# Side-chain swaps in a minibinder against a Novosphingobium VapC toxin

The starting design was a helical minibinder of 91 residues that laid its first and third helices against a type II toxin-antitoxin system VapC family toxin from Novosphingobium. Binding was never measured, and every structure and outcome here was computed.

Target sequence: MAILIDSSVWIDHFRSPIDAIAGQILAGDVRMHRFVIGELALGSLPDRARFLRFLHALPSIPPSDHEALLAFIGEAALDNKGVGFVDAHLLKACADHGLMLWTHDRRLAEQAERLGLLHTA

Starting design: SNEVKAGKFMLMDMYNNFLSVYIRYKAGKKLPEEEKRLIKRAEKLSKEYKKLRKRFDENPDSVSDEEIIKAADESIEAIEEIFAYRMRARQ

Co-folded model of the target and the binder:
């Protein structure tokens, strides 16, 4: 089962490497999303060019159409759950592409679990 | 600068973690000669970096910035070659 890793997990991995992430990369099970790269790029990325090159080398899921995302937010009752716009894109990407979401954000994890999309390590 | 070093250390820690997991996964398996050479080089450079990093952590003045940044860059390059090898092998 392929997994989509969010910014919170990437940040934790960069600060304190997580063996399971390395293992999933080796297994070919990790998917990237350009909006996750965008979120990470807004943060502090020491040795920025190499970090971005690493992220861009991972297989990527394209973002959803905007109107389809808005419909998904309604259908999945994601309003007023404490999740952001990028989070909604990640949940929809997981639903559309048969992925499980790996996140350390509590509110996002709650919604992913409710939708049957939560990766449990 | 201190920010440059901190960035290299963070990236090196991530790459060393990948190398460590990769070696454990490949332990005991027959490997193509190219893969064996890449792993051997990466292990050697990672070991050299770790010795310098330990010295730096114990006494930052005992290792020049140029020395530790170069060691980090060489080790990262060696591990990136393993990534590139895997991409070629998967096609």
């Amino acid at each position: 089962m392929a997994i989509l890793i969010d910014s919170s997990v990437w940040i934790d991995h960069f600060r304190s490497p997580i063996d399971a992430i390395a293992g999933q990369i080796l297994a070919g099970d990790v998917r990237m999303h350009r909006f996750v790269i965008g979120e990470l790029a807004l943060g502090s990325l020491p040795d920025r060019a190499r970090f971005l090159r690493f992220l861009h080398a991972l297989p990527s899921i394209p973002p959803s159409d905007h109107e389809a995302l808005l419909a998904f937010i309604g259908e999945a009752a994601l309003d007023n759950k404490g999740v952001g716009f990028v989070d909604a894109h990640l949940l929809k990407a997981c639903a559309d592409h048969g992925l499980m979401l790996w996140t350390h954000d509590r509110r996002l994890a709650e919604q992913a679990e409710r939708l049957g999309l939560l990766h449990t390590a | 600068s201190n920010e440059v070093k901190a960035g290299k250390f963070m990236l090196m820690d991530m790459y060393n973690n990948f190398l460590s997991v990769y070696i454990r996964y490949k332990a005991g398996k027959k490997l193509p000669e190219e893969e064996k050479r890449l792993i051997k080089r990466a292990e050697k450079l990672s070991k050299e970096y770790k010795k310098l990093r330990k010295r730096f952590d114990e006494n930052p003045d005992s290792v020049s910035d140029e020395e530790i940044i170069k060691a980090a860059d060489e080790s990262i390059e060696a591990i990136e070659e393993i990534f590139a090898y895997r991409m070629r092998a998967r096609q």

Binder helix 1 covered a hydrophobic patch formed by target Phe14, Ile25, Leu26, Phe51 and Phe54, with polar contacts to target Asp19 and Asp47 at its edges. Helix 3 lay alongside and reached target Arg50, Phe54 and Leu26. Each variant was made from, and compared with, the best design so far, called the baseline.

## M10Y, N17H, I76L and F83L

In helix 1, Met10 touched target Phe14, while Asn17 lay against target Pro17 and hydrogen-bonded to Asp19. In helix 3, Ile76 touched target Arg50 and Phe83 touched target Phe54.

The predicted interface was far worse than the baseline's, and the swaps were dropped. The binder could not be placed reliably, so no new contacts were available to show which swap was responsible.

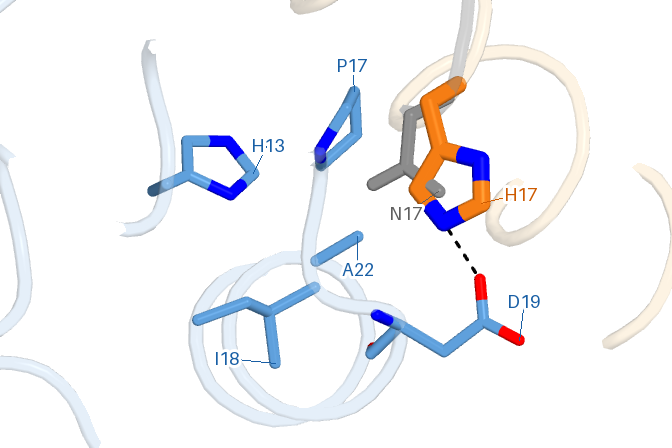
N17H beside target Pro17 and Asp19, with the old side chain in gray, the new one in orange and target residues in blue. Only one of the repeated predictions is pictured each time, with dashes for its possible hydrogen bonds; only those that persist from model to model count as bonds in the text.

## D13E

Asp13, in helix 1, only grazed target Pro17. The computed outcome was essentially no change, and the baseline stayed.

The longer Glu13 rested against target Pro17, and binder Phe83 gained target Ile25, but binder Met14 lost target Phe14. These small shifts may have offset one another.

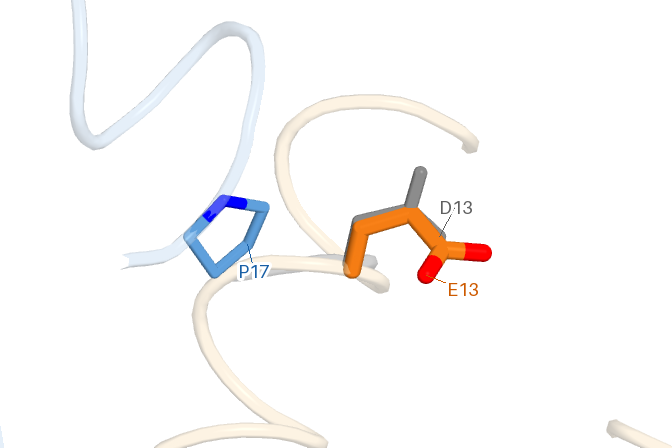
D13E beside target Pro17.

## N17R and V21Y

Asn17 touched target Pro17 and hydrogen-bonded to Asp19. Val21, a turn further along helix 1, sat against target Asp19, Ala22 and Leu26.

This variant was modelled to bind far worse and was discarded. No dependable placement emerged. Two larger side chains may have crowded a closely fitting stretch, though their effects were not separated.

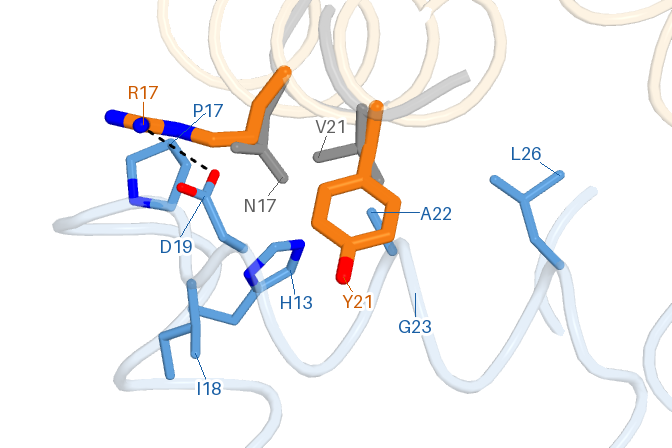
V21Y and N17R near target Pro17, Asp19, Ala22 and Leu26.

## L11F

Leu11, in helix 1, touched target Asp47, Arg50 and Phe51. According to the prediction, L11F bound better, and it became the baseline.

Phe11 contacted target Arg50, Phe51 and Phe54, and binder Tyr15 also reached Phe54. The ring probably suited this aromatic patch better than leucine. In helix 3, Asp73 no longer sat near the like charge of target Asp47, although Glu80 lost its salt bridge to target Arg50 and Phe83 lost target Phe54.

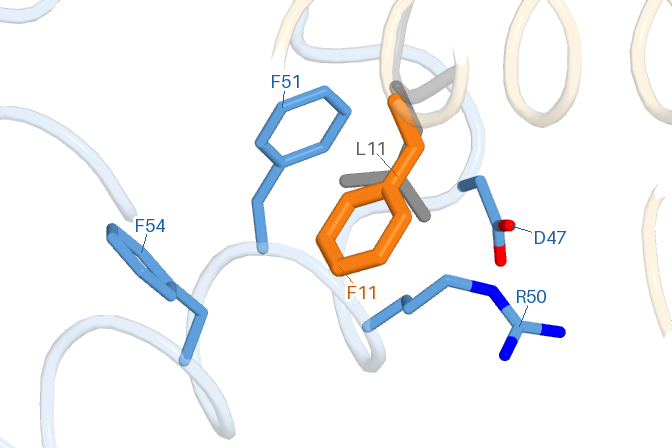
L11F among target Asp47, Arg50, Phe51 and Phe54.

## I69D and R86L

Both positions lay in helix 3. Ile69 had no consistent target contact, while Arg86 leaned on target Leu26 and hydrogen-bonded to its backbone. Applied to the baseline, the pair favored predicted binding, and both swaps were carried forward.

Asp69 met target Arg50 through a salt bridge and a backbone hydrogen bond, and Leu86 kept a nonpolar contact with target Leu26. Binder Phe11 traded target Arg50 and Phe54 for Phe14, Leu45 and Asp47. The charge pair and the leucine contact could each have helped, but neither swap was tried alone.

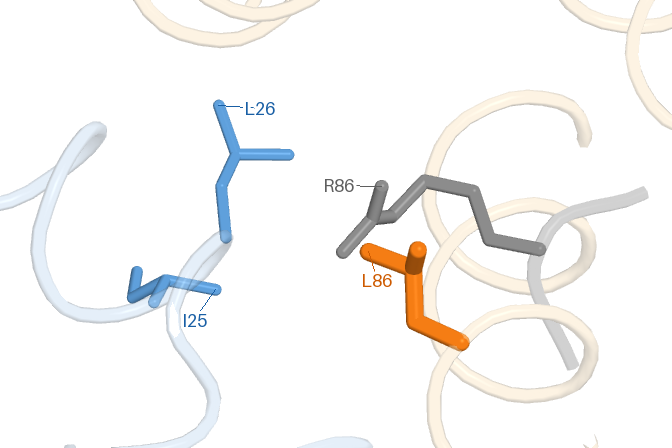
R86L beside target Ile25 and Leu26.

## D69Q and I76W

In helix 3, Asp69 paired with target Arg50, and Ile76 lay against target Arg50 and Arg53. The modelled interface was far worse than the baseline's, and neither swap was kept.

Neutral Gln69 made no lasting contact, and Trp76 touched only target Arg50. Binder Phe11 lost target Phe14, Leu45 and Asp47. Removing the charge, adding a bulky ring, or both probably unsettled this end of the interface.

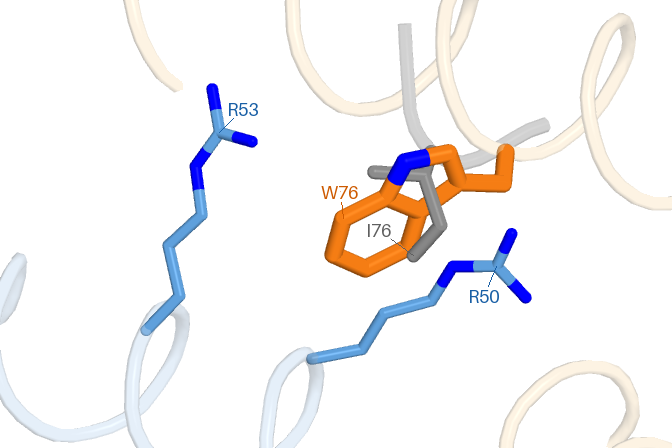
I76W near target Arg50 and Arg53, with the old binder laid onto the new pose.

## I76L

Ile76, resting on target Arg50 and Arg53, was swapped alone for its isomer. The predicted result was about the same engagement, so isoleucine stayed.

Leu76 kept both arginine contacts and added target Phe54, while binder Tyr15 lost a hydrogen bond to the backbone of target Phe51. The position seemed to accept either aliphatic shape at this size.

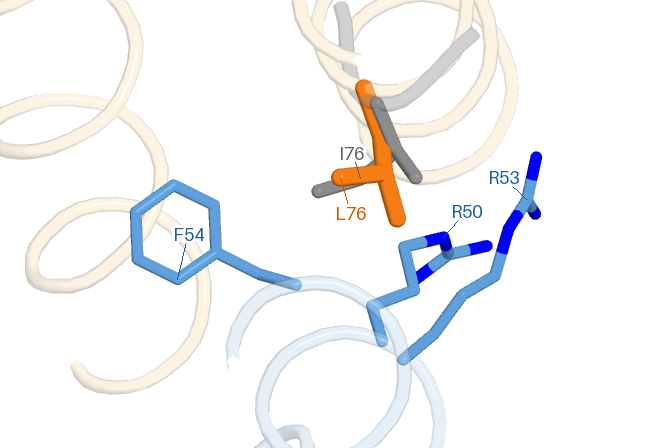
I76L beside target Arg50, Arg53 and Phe54.

## M10F, F18R, V21F and I76V

In helix 1, Met10 touched target Phe14 and Arg15, Phe18 covered target Ala22, Ile25 and Leu26, and Val21 met target Asp19, Ala22 and Leu26. Ile76 in helix 3 touched target Arg50 and Arg53. The variant was computed to bind far worse and was dropped.

The binder shifted on the target. Phe10 moved to target His13 and Pro17, Phe21 moved to target Ala27 and Gly28, and Arg18 only brushed the surface, while Val76 kept both arginines. Replacing a ring with a charge on a hydrophobic patch was a plausible cause, though the other swaps may have contributed.

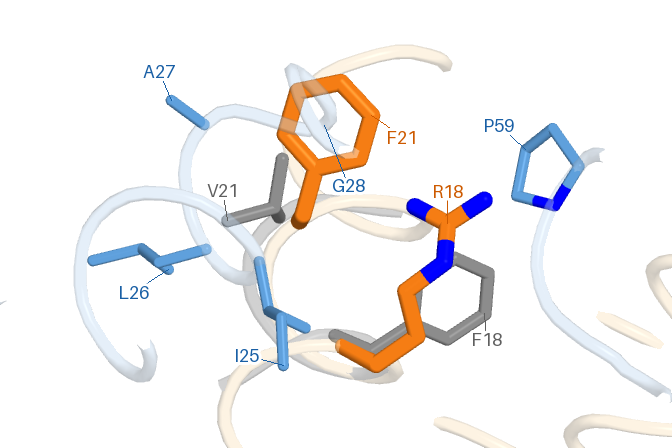
V21F and F18R near target Ile25, Leu26, Ala27 and Gly28, with the old binder laid onto the new pose.

## F11N

Phe11 in helix 1 nestled among target Phe14, Leu45, Pro46, Asp47 and Phe51. The prediction had F11N binding far worse than the baseline, so phenylalanine was retained.

Asn11 touched only target Phe14, and binder Asp69 and Ala72 lost their packing against target Arg50. A small polar amide probably could not fill this largely nonpolar pocket.

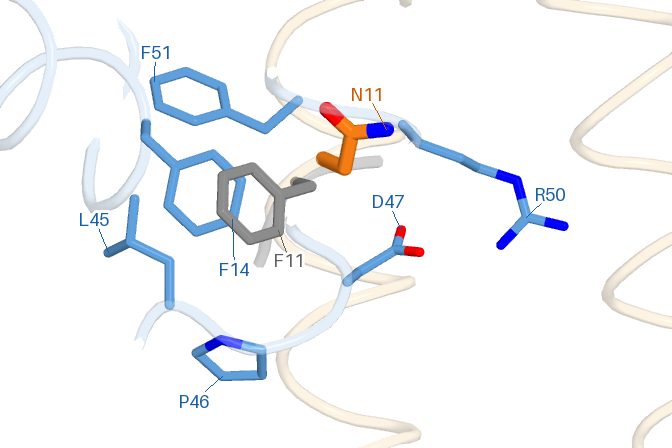
F11N among target Phe14, Leu45, Pro46, Asp47 and Phe51.

## R24F and A72D

Arg24 in helix 1 formed a salt bridge with target Asp19, and Ala72 in helix 3 touched target Arg50. Together, the swaps strongly disfavored predicted binding and were discarded.

Phe24 found no stable partner. Asp72 paired with target Arg50 but also lay near the negative target Asp47, and binder Asp69 lost its backbone hydrogen bond. The lost salt bridge, the repulsion, or both may have outweighed the new charge pair.

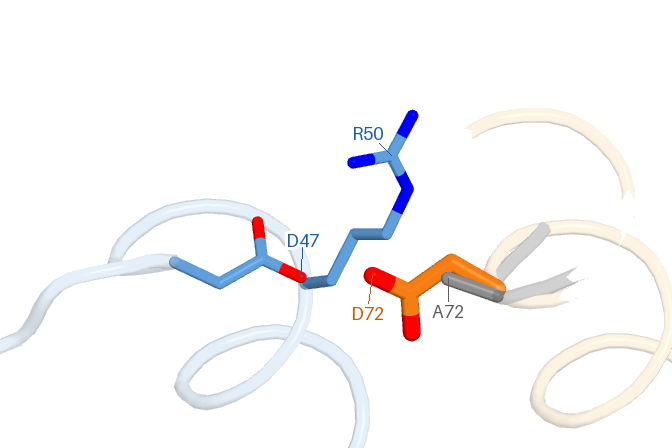
A72D near target Asp47 and Arg50.

## M10Q, V21A, Y25N and I76A

In helix 1, Met10 touched target Phe14 and Arg15, Val21 touched target Asp19, Ala22 and Leu26, and Tyr25 also met Leu26. Ile76 in helix 3 lay on target Arg50 and Arg53. The computed interface was worse than the baseline's, and the swaps were dropped.

Gln10, Ala21 and Asn25 merely skimmed the target, and Ala76 kept only target Arg50. Smaller or more polar side chains probably gave up useful hydrophobic packing, though no single swap could be blamed.

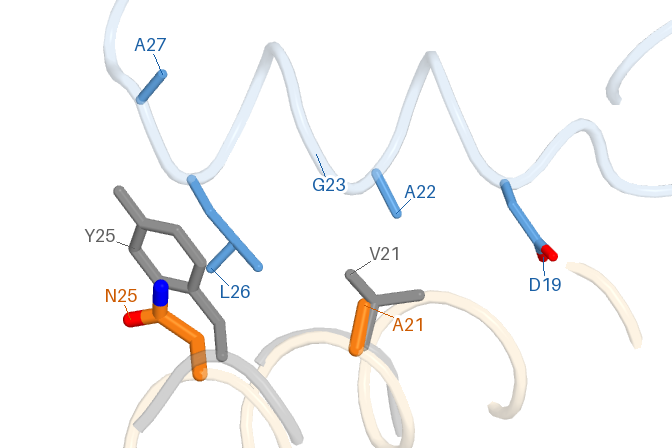
V21A and Y25N near target Asp19, Ala22 and Leu26.

## N17F

Asn17 in helix 1 touched target Pro17 and hydrogen-bonded to Asp19. The predicted outcome of N17F was a loss, and asparagine stayed.

Phe17 lay against target Pro17, Ile18 and Asp19 but could not supply the hydrogen bond, and binder Val21 lost target Asp19 and Leu26. This site appeared to prefer a compact polar side chain, consistent with the earlier variants carrying His17 or Arg17.

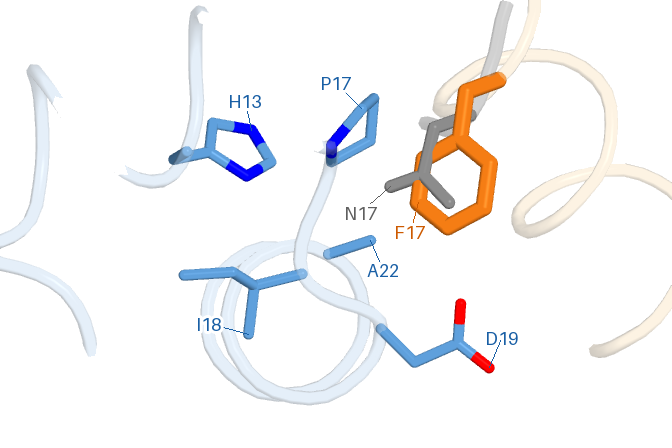
N17F beside target Pro17, Ile18 and Asp19.

## R90G

Arg90, at the end of helix 3, hydrogen-bonded to the backbone of target Ile25 and Leu26 and touched Gly28. The variant was expected to bind about as well as the baseline and was not adopted.

Gly90 held none of these contacts. Hydrogen bonds from a flexible residue near the chain's end may have been worth little in competition with water.

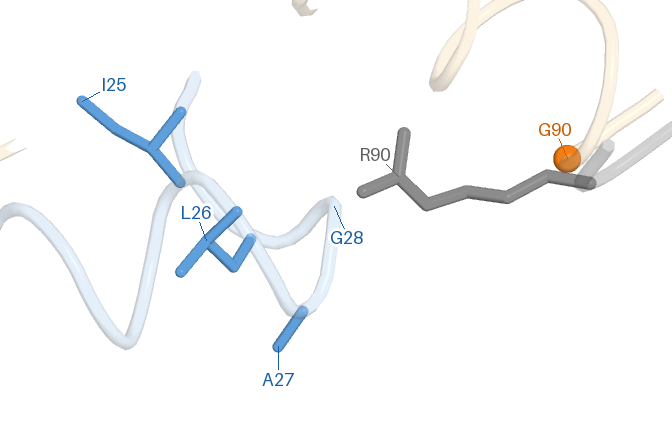
R90G near target Ile25, Leu26 and Gly28.

## E77P

Glu77 in helix 3 made only glancing contact with target Arg53. According to the prediction, E77P bound about the same, and the baseline stood.

Pro77 was similarly peripheral. Binder Asp69 lost its backbone hydrogen bond to target Arg50, suggesting that this bond was dispensable. Proline usually strains a helix, but no clear penalty appeared here.

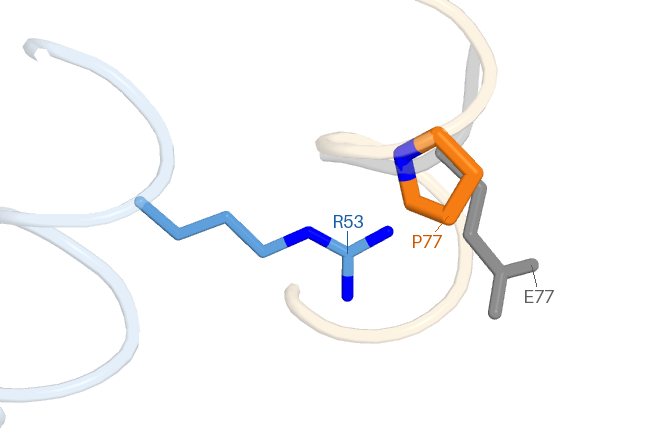
E77P beside target Arg53.

## R37E, A71L, E77G and F83L

Arg37 in helix 2 and Ala71 in helix 3 had no regular target contact. Further along helix 3, Glu77 grazed target Arg53, and Phe83 touched target Ile25, Phe54, Ala57 and Leu58. The combination favored modelled binding, and all four swaps entered the baseline.

Glu37 and Leu71 stayed off the interface, Gly77 remained marginal, and Leu83 kept only target Ile25 and Ala57. Binder Asp73 gained packing against target Arg50 and a salt bridge to Arg53, although binder Asp69 came near the like charge of target Asp47. Helix 3 may have settled more favorably, but the contacts did not clearly explain the gain.

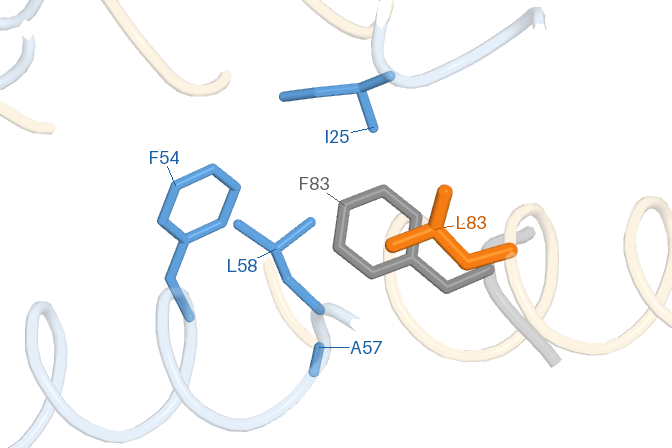
F83L among target Ile25, Phe54, Ala57 and Leu58.

## A72V, E80K, L83I and L86Y

Along helix 3, Ala72 brushed target Arg50, Glu80 formed a salt bridge with target Arg53, Leu83 touched target Ile25 and Ala57, and Leu86 touched target Leu26. The predicted interface was worse than the baseline's, and the swaps were dropped.

Lys80 touched target Ala57 and made no salt bridge. Val72 met target Arg50, Ile83 kept only target Ile25, and Tyr86 stayed on target Leu26, which binder Val21 lost. The charge reversal near Arg53 was a plausible cost, but it was not isolated.

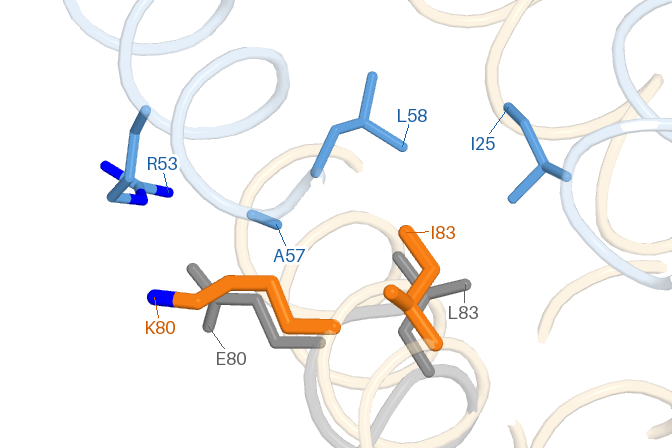
L83I and E80K near target Ile25, Arg53 and Ala57.

## The final design

The best design carried L11F, R37E, I69D, A71L, E77G, F83L and R86L. It was predicted to bind far better than the start, with a confidently modelled interface.

Final sequence: SNEVKAGKFMFMDMYNNFLSVYIRYKAGKKLPEEEKELIKRAEKLSKEYKKLRKRFDENPDSVSDEEIDKLADESIGAIEEILAYLMRARQ

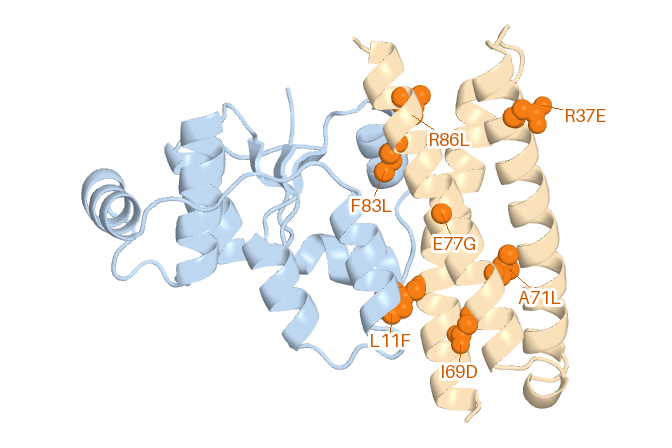
The final complex, with the target in pale blue, the binder in pale orange and side chains that differ from the start as orange spheres.

## What the predictions favored

The predictions favored a hydrophobic face on binder helix 1. The clearest evidence was for phenylalanine at position 11, in the pocket lined by target Phe14, Leu45 and Phe51. Binder Met10, Met14, Tyr15, Phe18, Val21 and Tyr22 extended that face across the target's aromatic patch to Leu26, while a compact Asn17 supplied a hydrogen bond to target Asp19.

On helix 3, the favored design offered acidic side chains at 69, 73 and 80 to target Arg50 and Arg53, with medium aliphatic residues at 76, 79, 83 and 86. Support for these came mostly from contacts and combined swaps. Positions 13, 77 and 90 tolerated the changes tried.

The predictions disfavored a small polar residue at binder position 11 and a bulky ring at 17. Less certainly, since the swaps came in groups, they argued against a charge at 18, large rings at 21, an acid at 72 beside target Asp47, trimming the hydrophobic face, and removing the acids that faced the target's arginines.